Nanobody designs against Smoothelin-like protein 1

The target is Smoothelin-like protein 1 from Thoracicalcarea, possibly a single domain of it: MLFWVQCRLRDYKTIKVENFSTSWADGMAFCALIHHFFPDAFDFNKLDPRNRRYNFDLAFRTADQRAGIFPLLDADDMVSMEKPDWKSVFAYIQSIYAVLK

The starting nanobody, numbered sequentially along its chain: QVQLVESGGGLVQAGGSLRLSCTASGYSGSFHQWAWYRQAPGKERELVAAINILGITKYADSVKGRFTISRDNTKNTVSLQMDSLKPEDTAVYYCNARGIRRETRPLLDFWGQGTQVTVSS

Modelled complex:
């Protein structure tokens, strides 16, 4: 799974995914992964890592609207946590993989 | 042509149970997501439960602990077990199935015609 994500994101030079927790904390990795599959959905280069809630909402909404991937993560929960729960992140990424691989 | 057909609705006393079922025909693949929605008269349609292809579930807070969603991929069927029913659960229940075509990746979104659930006090 980690290798698959890294391969999908090889053209996203500002994004480094090393785990299923802290690498996803600012929402930018989620946005990059969804943008990889739907590059016309939003402008990735205008995103700001500091806008964590916006990034989570954008990624989760886009995945649902464009691919029918039900959000398993809550943006409010994600921004309230210092470290994302790795099991929850992994489950959501598996659901993306199952649909878009 | 894809069709979703709900069954198992009806009239039940408060505290009772019903099991809804929805079967898809005319679709050659597996859906990556099933959901149940409900709509009471004069209300907006609301999500009740969803289950994805990995078997991960999500429930509305109002039904959590009382309702259980399950799927059978071999029969293209989703079920909703409804226990401890309340008058507030009275609504038309709709099944929803979502898939994506591999080649073009368009979202496929199908809805049943609905089944009435009535919970008497």
């Amino acid at each position: 799974m980690l290798f698959w994500v890294q391969c999908r994101l090889r053209d996203y030079k500002t994004i480094k995914v090393e785990n299923f927790s802290t690498s996803w904390a600012d929402g930018m990795a989620f946005c990059a992964l969804i943008h990889h599959f739907f590059p016309d959905a939003f402008d990735f280069n205008k995103l700001d890592p500091r806008n964590r809630r916006y990034n989570f909402d954008l990624a989760f909404r886009t995945a649902d609207q464009r691919a029918g991937i039900f959000p398993l993560l809550d943006a409010d929960d994600m921004v309230s946590m210092e470290k994302p729960d790795w099991k929850s992140v992994f489950a959501y990424i598996q659901s993306i993989y199952a649909v878009l691989k | 042509q894809v069709q979703l057909v709900e069954s198992g609705g009806g009239l039940v006393q408060a505290g009772g149970s019903l099991r809804l079922s929805c079967t898809a025909s005319g679709y050659s693949g597996s859906f990556h997501q099933w959901a149940w929605y409900r709509q009471a008269p004069g209300k907006e349609r609301e999500l009740v439960a969803a289950i994805n292809i990995l078997g991960i579930t999500k429930y509305a807070d109002s039904v959590k602990g009382r309702f259980t969603i399950s799927r059978d991929n071999t029969k293209n069927t989703v079920s909703l077990q409804m226990d401890s029913l309340k008058p507030e659960d009275t609504a038309v229940y709709y099944c929803n199935a979502r898939g994506i075509r591999r080649e073009t990746r368009p979202l496929l979104d199908f809805w049943g015609q609905g089944t009435q659930v009535t919970v008497s006090s």

Nothing here has been measured, and all structures and effects on binding are computed predictions.

Trial 1 makes Q33L, L54V, R98N and I100L. The binder's Gln33 lies against target Phe70 and hydrogen-bonds to its backbone, while Leu54 touches target Gln94 and Ser95. Binder Arg98 forms a salt bridge with target Asp64, and Ile100 meets target Ala67 and Val99. The predicted effect on affinity is strongly detrimental. The variant has no reliable placement on the target. Removing both the hydrogen-bonding amide and the positive charge may be responsible, but the edits cannot be separated.

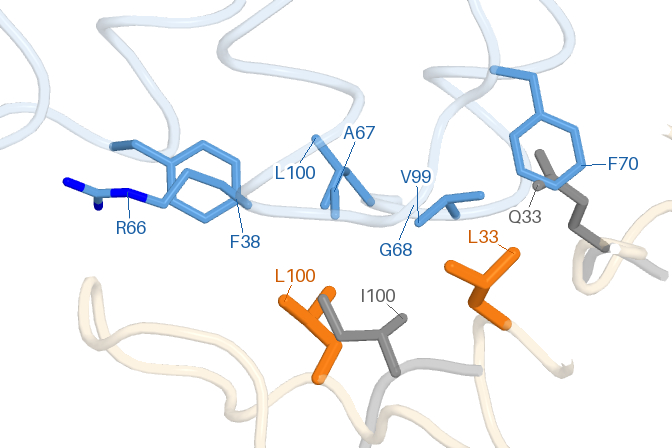
I100L and Q33L near target Ala67, Phe70 and Val99, with old side chains gray, new ones orange and target residues blue. In every panel, a dashed line is a polar contact in that particular model; the text follows the consensus of the predictions, so the two can differ.

Trial 2 makes W34M, I56F, I100Y and P106I. Binder Ile56 in CDR2 touches target Leu72, and Ile100 in CDR3 touches target Ala67 and Val99. Binder Trp34 and Pro106 make no lasting contact. Predicted binding moves sharply upward, and this becomes the parent sequence. Phe56 adds target Ala91, and Tyr100 adds target Phe38, Arg66 and Leu100. Binder Leu107 gains target Arg66, while Leu54 loses target Ser95. The rings probably cover nonpolar surface beyond isoleucine's reach, though Met34 and Ile106 could help indirectly.

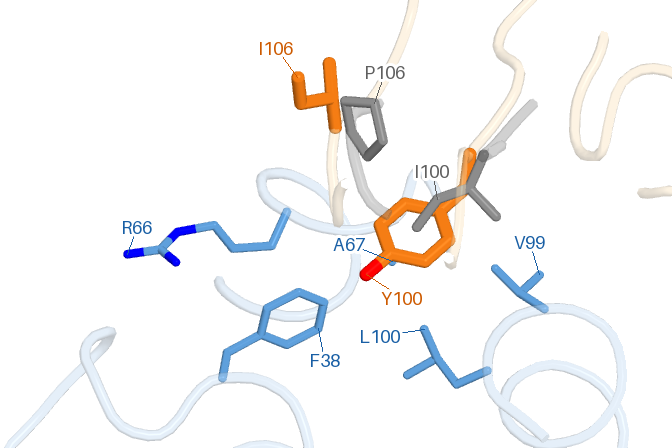
I100Y and P106I with target Phe38, Arg66, Ala67, Val99 and Leu100.

Trial 3 makes N52F and R105P. Binder Asn52 rests on target Phe70 and hydrogen-bonds to target Ser95, while binder Arg105 only grazes target Phe37 and Phe38. Modeling suggests that the binder loses much of its affinity, and it yields no dependable bound structure. Phenylalanine cannot replace the hydrogen bond and may crowd the site, while proline may distort CDR3.

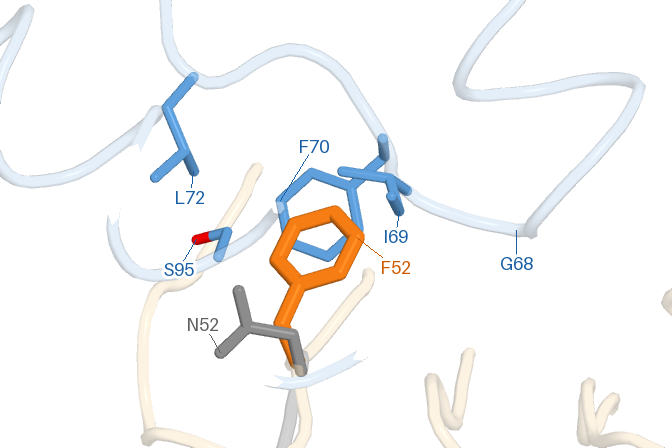
N52F, laid onto the parent's pose, near target Phe70, Leu72 and Ser95.

Trial 4 makes I51F, F56L and R102V. Binder Ile51 brushes target Phe70, Phe56 covers target Leu72 and Ala91, and Arg102 hydrogen-bonds to the backbone of target Ala98 and Val99. With these edits, binding is expected to weaken greatly. Phe51 makes no stable contact, Leu56 loses Ala91, and Val102 only skims target Val99 and Leu100. The shorter side chains at 56 and 102 seem to give up more than binder Ile53 and Leu54 recover through new contacts along the target's Ser95 to Val99 stretch.

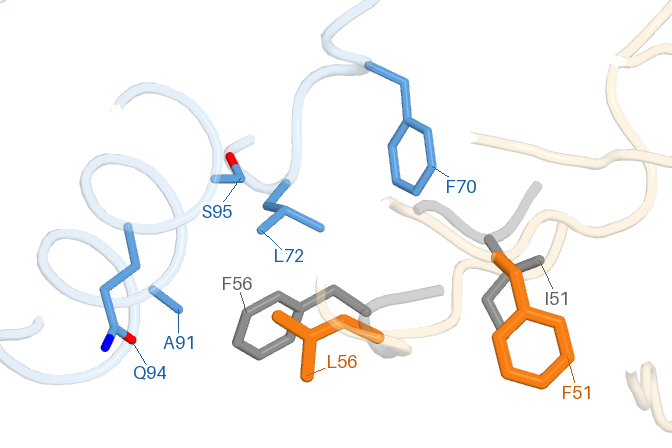
F56L and I51F with target Phe70, Leu72 and Ala91.

Trial 5 makes L54W and L107P. Binder Leu54 sits against target Gln94 and Ala98, and Leu107 against target Arg66, Ala67 and Gly68. The computed effect on affinity is severely detrimental. No trustworthy complex emerges, so any explanation is tentative. Tryptophan may be too bulky beside the target helix, and proline shortens the side chain at 107 while constraining the loop.

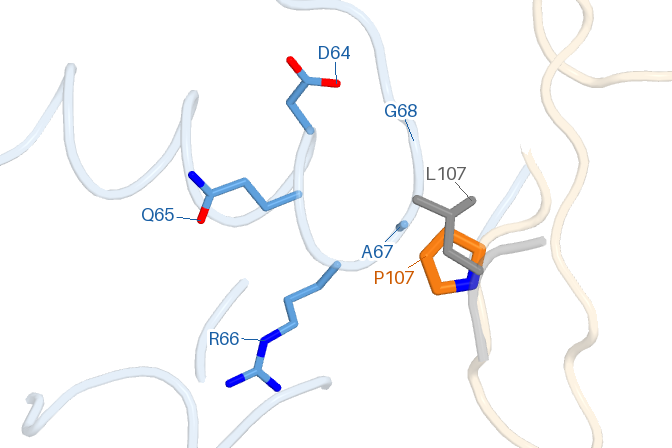
L107P beside target Arg66, Ala67 and Gly68.

Trial 6 makes F31L and R98Q. Binder Phe31 in CDR1 has no persistent contact, and Arg98 pairs with target Asp64. The predicted direction for binding is upward, and both edits enter the parent sequence. Leu31 also stays off the target, and Gln98 gives up the salt bridge, merely grazing target Gly68. The contacts do not explain the gain.

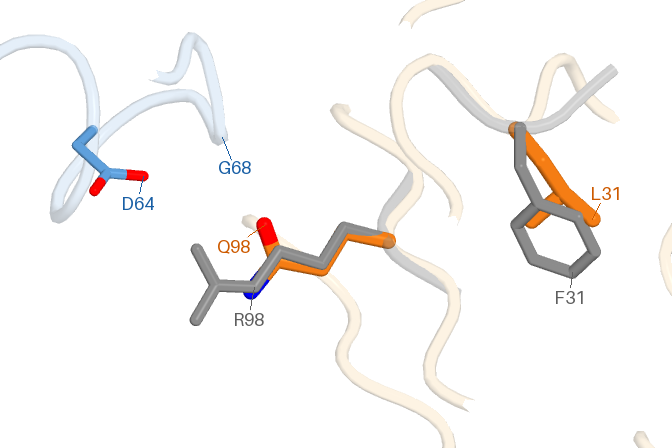
R98Q and F31L, with target Asp64 and Gly68.

Trial 7 makes H32G and Y100F. Binder His32 touches target Val99, and Tyr100 lies among target Phe38, Arg66, Ala67, Val99 and Leu100. Modeling suggests that the binder retains about the same affinity, and the parent sequence stays. Gly32 loses its contact, while Phe100 keeps all of tyrosine's partners. Unless the edits offset each other, neither the histidine nor the tyrosine hydroxyl contributes much.

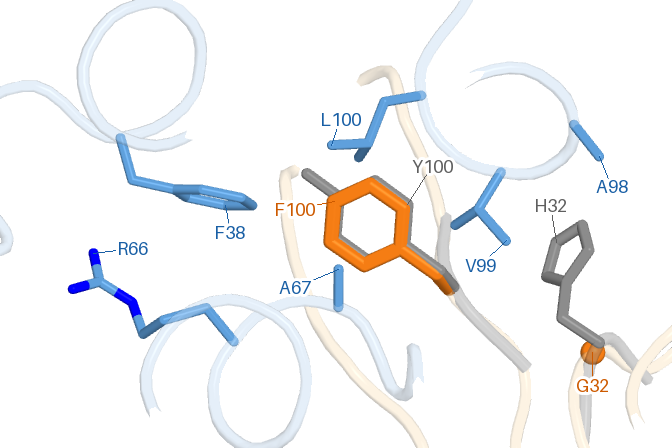
Y100F and H32G with target Phe38, Arg66, Ala67, Val99 and Leu100.

Trial 8 makes Q33Y, N52I, I53E and K58L. Binder Gln33, Asn52 and Lys58 all lie against target Phe70, and binder Ile53 lightly touches target Ala98. If these edits are introduced, binding is predicted to become far weaker. The model cannot place the variant with confidence. Reshaping so much of the surface around Phe70 may spoil the fit, as may a charge near nonpolar Ala98.

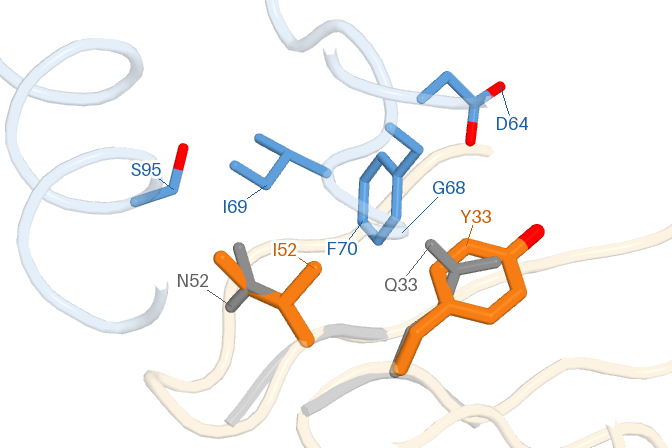
Q33Y and N52I, laid onto the parent's pose, near target Ile69, Phe70 and Ser95.

Trial 9 makes T57A and L107R. Binder Thr57 just reaches target Phe70 and Leu72, and Leu107 covers target Arg66, Ala67 and Gly68. The expected effect on affinity is strongly detrimental. Ala57 loses touch with the target. Arg107 gains a salt bridge and a backbone hydrogen bond with target Asp64 but leaves Arg66, and binder Arg102 slips off target Leu100. The new polar bonds may not repay the lost packing and the cost of partly burying a charge.

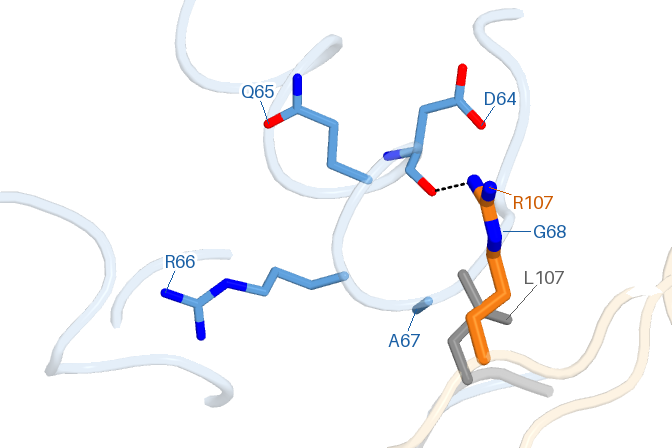
L107R with target Asp64, Arg66, Ala67 and Gly68.

Trial 10 makes H32G, G55L and Q98R. Binder His32 touches target Val99, Gly55 has no regular partner, and Gln98 brushes target Gly68. Predicted binding moves steeply downward. Arg98 regains the salt bridge to target Asp64 and bonds to its backbone, while Gly32 and Leu55 make no lasting contact. Since H32G was tolerated in trial 7, suspicion falls on G55L, as the CDR2 turn may need glycine's backbone freedom. Undoing R98Q could also contribute.

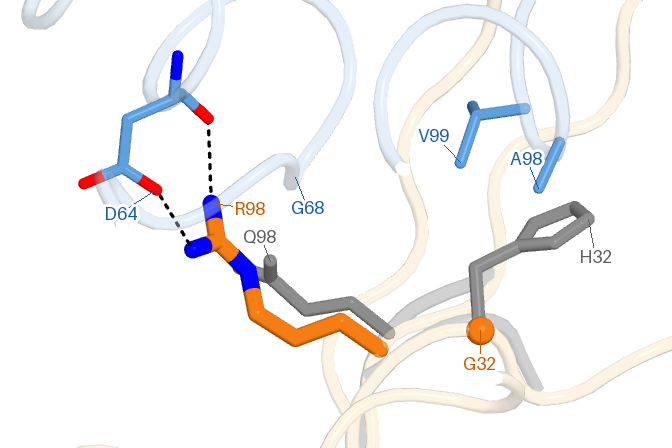
Q98R and H32G with target Asp64, Gly68 and Val99.

Trial 11 makes F56I and Y100F. Binder Phe56 spans target Leu72 and Ala91, and Tyr100 occupies the patch formed by target Phe38, Arg66, Ala67, Val99 and Leu100. Modeling suggests that the binder loses affinity. Ile56 no longer reaches Ala91, and Phe100 this time misses Arg66. Because Y100F showed no apparent cost in trial 7, losing the ring at 56 is the likelier cause.

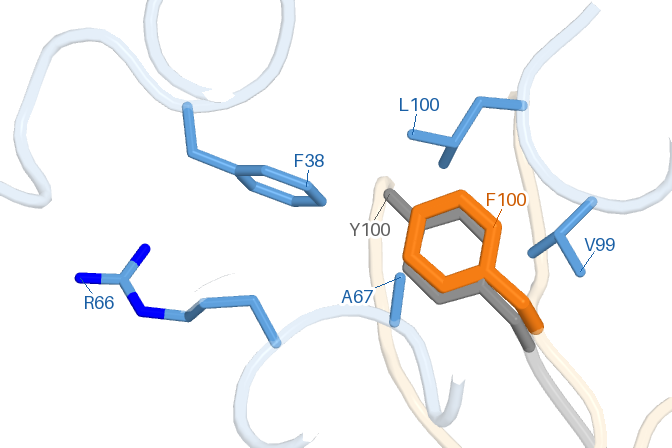
Y100F among target Phe38, Arg66, Ala67, Val99 and Leu100.

Trial 12 makes I51R, N52S, F56W and L107Y. Binder Ile51 skims target Phe70, and Asn52 rests against it. Binder Phe56 touches target Leu72 and Ala91, and Leu107 touches target Arg66 through Gly68. With these substitutions, binding is expected to weaken sharply. No convincing binding arrangement is found. Arginine at the usually inward-facing position 51 could disturb CDR2, or the larger rings may not fit.

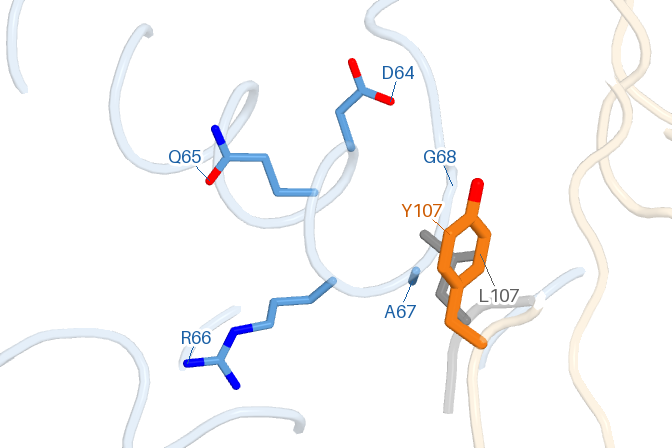
L107Y, laid onto the parent's pose, beside target Arg66, Ala67 and Gly68.

Trial 13 makes R102Y, R105I and L107Y, all in CDR3. Binder Arg102 lies on target Leu100 and hydrogen-bonds to the backbone of target Lys101. Binder Arg105 grazes target Phe37, and Leu107 covers target Arg66 through Gly68. The predicted effect on affinity is heavily detrimental, and the binder's position becomes uncertain. L107Y is shared with trial 12, which hints that a ring fits poorly there, though losing Arg102's backbone bond may matter as much.

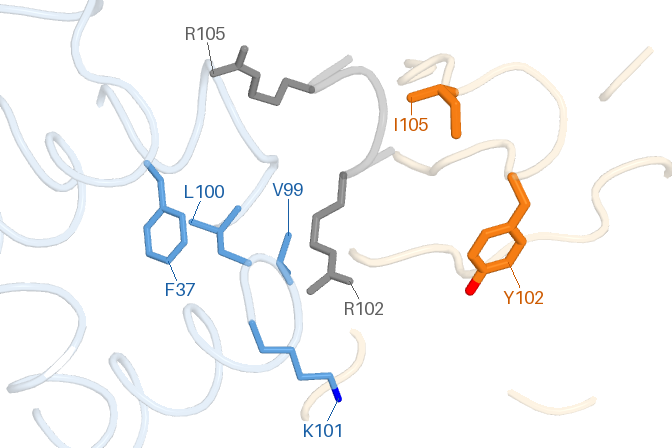
R102Y and R105I, laid onto the parent's pose, near target Phe37, Leu100 and Lys101.

Trial 14 makes Q33S, Q98R and R101L. Binder Gln33 touches target Phe70, Gln98 only brushes target Gly68, and Arg101 has no stable contact. Computed binding moves upward, and all three edits are carried forward. Ser33 keeps Phe70, Leu101 stays clear of the target, and binder Leu107 loses target Arg66. Arg98 forms the Asp64 salt bridge, lies against Gly68 and bonds to its backbone. Arginine's mixed showing suggests that it depends on its neighbors, and the smaller Ser33 may give it room.

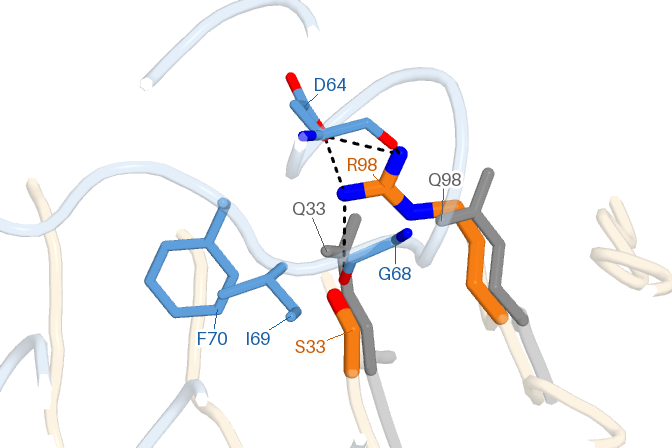
Q33S and Q98R with target Asp64, Gly68 and Phe70.

Trial 15 makes R102F and L107W. Binder Arg102 rests on target Leu100, and Leu107 on target Ala67 and Gly68. Modeling suggests a large loss of affinity and gives no credible pose. As in trial 13, both positions receive rings, so their effects remain entangled. Position 107 may be too close to the target's backbone to hold tryptophan.

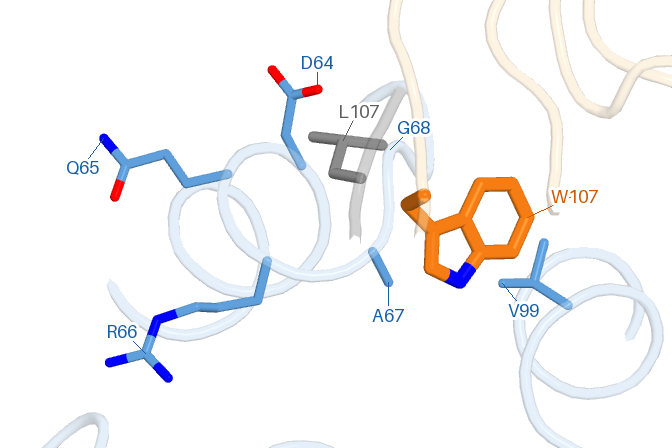
L107W near target Arg66, Ala67, Gly68 and Val99.

Trial 16 makes R98Q and L107M. Binder Arg98 engages target Asp64 and Gly68, and Leu107 touches target Ala67 and Gly68. If both edits are made, binding is predicted to weaken. Gln98 retains only a faint contact with Gly68, while Met107 keeps leucine's partners and adds target Arg66. With that packing preserved, the loss of arginine's polar bonds is the more plausible cause in this parent sequence.

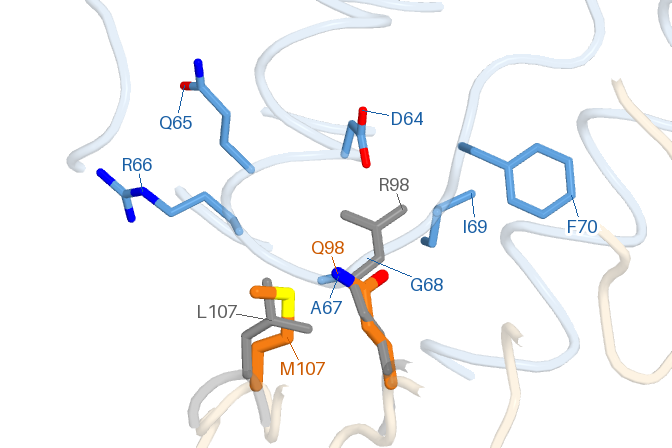
L107M and R98Q with target Asp64, Arg66, Ala67 and Gly68.

Trial 17 makes N52E, L54Y, F56T and K58L, all in CDR2. Binder Asn52 and Lys58 touch target Phe70, with Asn52 also bonding to target Ser95. Binder Leu54 meets target Gln94 and Ala98, and Phe56 meets target Leu72 and Ala91. The modeled effect on affinity is strongly detrimental. Glu52 loses the hydrogen bond and puts a charge against Phe70 and Leu72. Tyr54 keeps leucine's partners, Thr56 loses Ala91, and Leu58 makes only glancing contacts. Binder Ala35 and Arg98 now touch Phe70, but apparently cannot offset the poorer CDR2 fit.

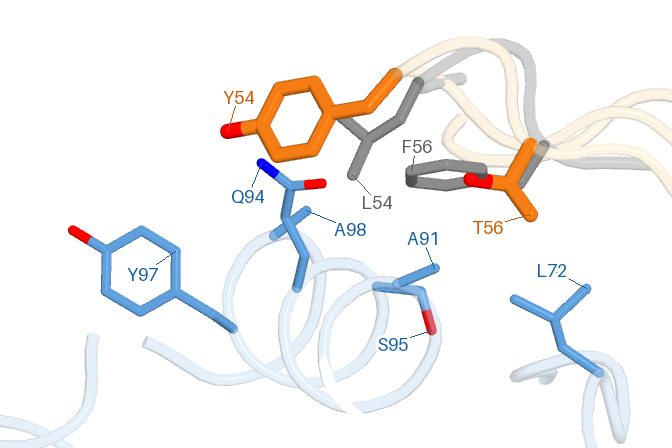
F56T and L54Y with target Leu72, Ala91, Gln94 and Ala98.

Trial 18 makes G99D and D109E. Neither Gly99 nor Asp109, near opposite ends of the binder's CDR3, holds a contact with the target. The predicted direction for binding is upward, and the variant becomes the parent sequence. Asp99 and Glu109 also stay off the target, so contacts offer no explanation. An effect on the loop's shape or charge is possible.

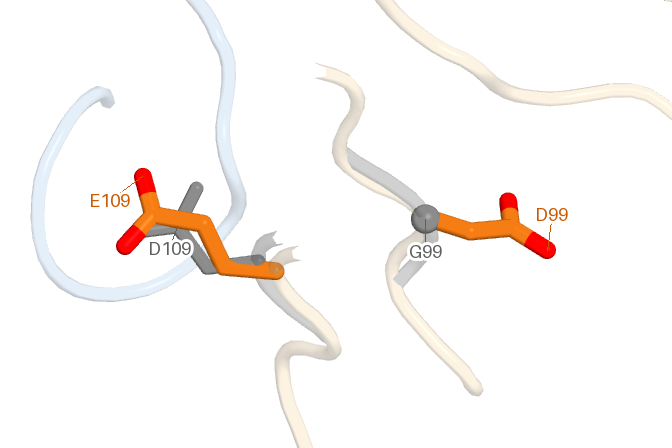
G99D and D109E, with no target residue close enough to be drawn.

Trial 19 makes I51L, F56L, T57K and K58I. Binder Ile51 brushes target Phe70, and Thr57 brushes target Phe70 and Leu72. Binder Phe56 covers target Leu72 and Ala91, and Lys58 lies along target Phe70 and Pro71. Modeling suggests that affinity falls markedly. Leu51 changes little, Leu56 loses Ala91, Lys57 loses contact, and Ile58 trades Pro71 for Leu72. Binder Asn52 lets go of target Phe70 and Ser95, and Arg98 loses its bond to the backbone of target Asp64. The interface seems to shift, and new packing by binder Ala35, Leu47 and Ile53 does not compensate.

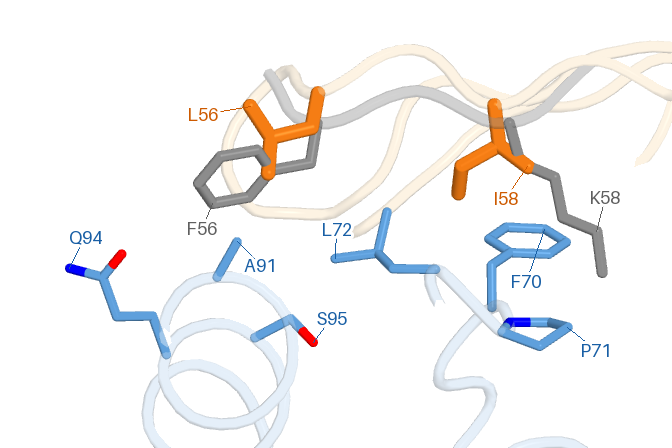
F56L and K58I with target Phe70, Pro71, Leu72 and Ala91.

The best design is the one from trial 18, which has a confidently modeled interface and is predicted to bind far better than the start. It carries F31L, Q33S, W34M, I56F, G99D, I100Y, R101L, P106I and D109E: QVQLVESGGGLVQAGGSLRLSCTASGYSGSLHSMAWYRQAPGKERELVAAINILGFTKYADSVKGRFTISRDNTKNTVSLQMDSLKPEDTAVYYCNARDYLRETRILLEFWGQGTQVTVSS

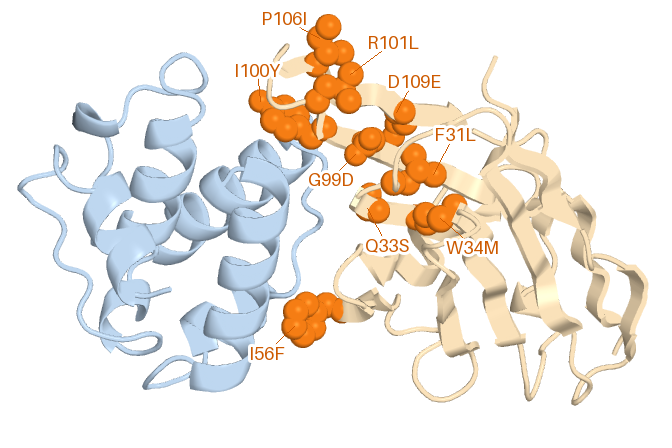
The whole final complex, with the target pale blue, the binder pale orange and side chains that differ from the start as orange spheres.

The predictions favor broad nonpolar coverage of this target, supported by well-placed polar bonds, though every preference is inferred from combined edits. Binder position 100 suits an aromatic ring, tyrosine or apparently phenylalanine, over target Phe38, Ala67, Val99 and Leu100. Position 56 suits phenylalanine, which reaches both target Leu72 and Ala91 where smaller residues miss Ala91. Around target Phe70, the favored binder residues are small Ser33 and Ala50, long Lys58, and Asn52, which also bonds to target Ser95. Leucine serves at binder position 54 against target Gln94 and Ala98, and at 107 against target Arg66 through Gly68. Binder Arg102 suits the target's C-terminal end, and Arg98 suits target Asp64 in the final setting, although glutamine did well there earlier.

The predictions argue against rings, proline or arginine at binder position 107, and against replacing binder Asn52, Gly55 or Arg102 or changing much of CDR2 at once. An added salt bridge does not ensure better predicted binding, while edits at positions that never touch the target can still improve it.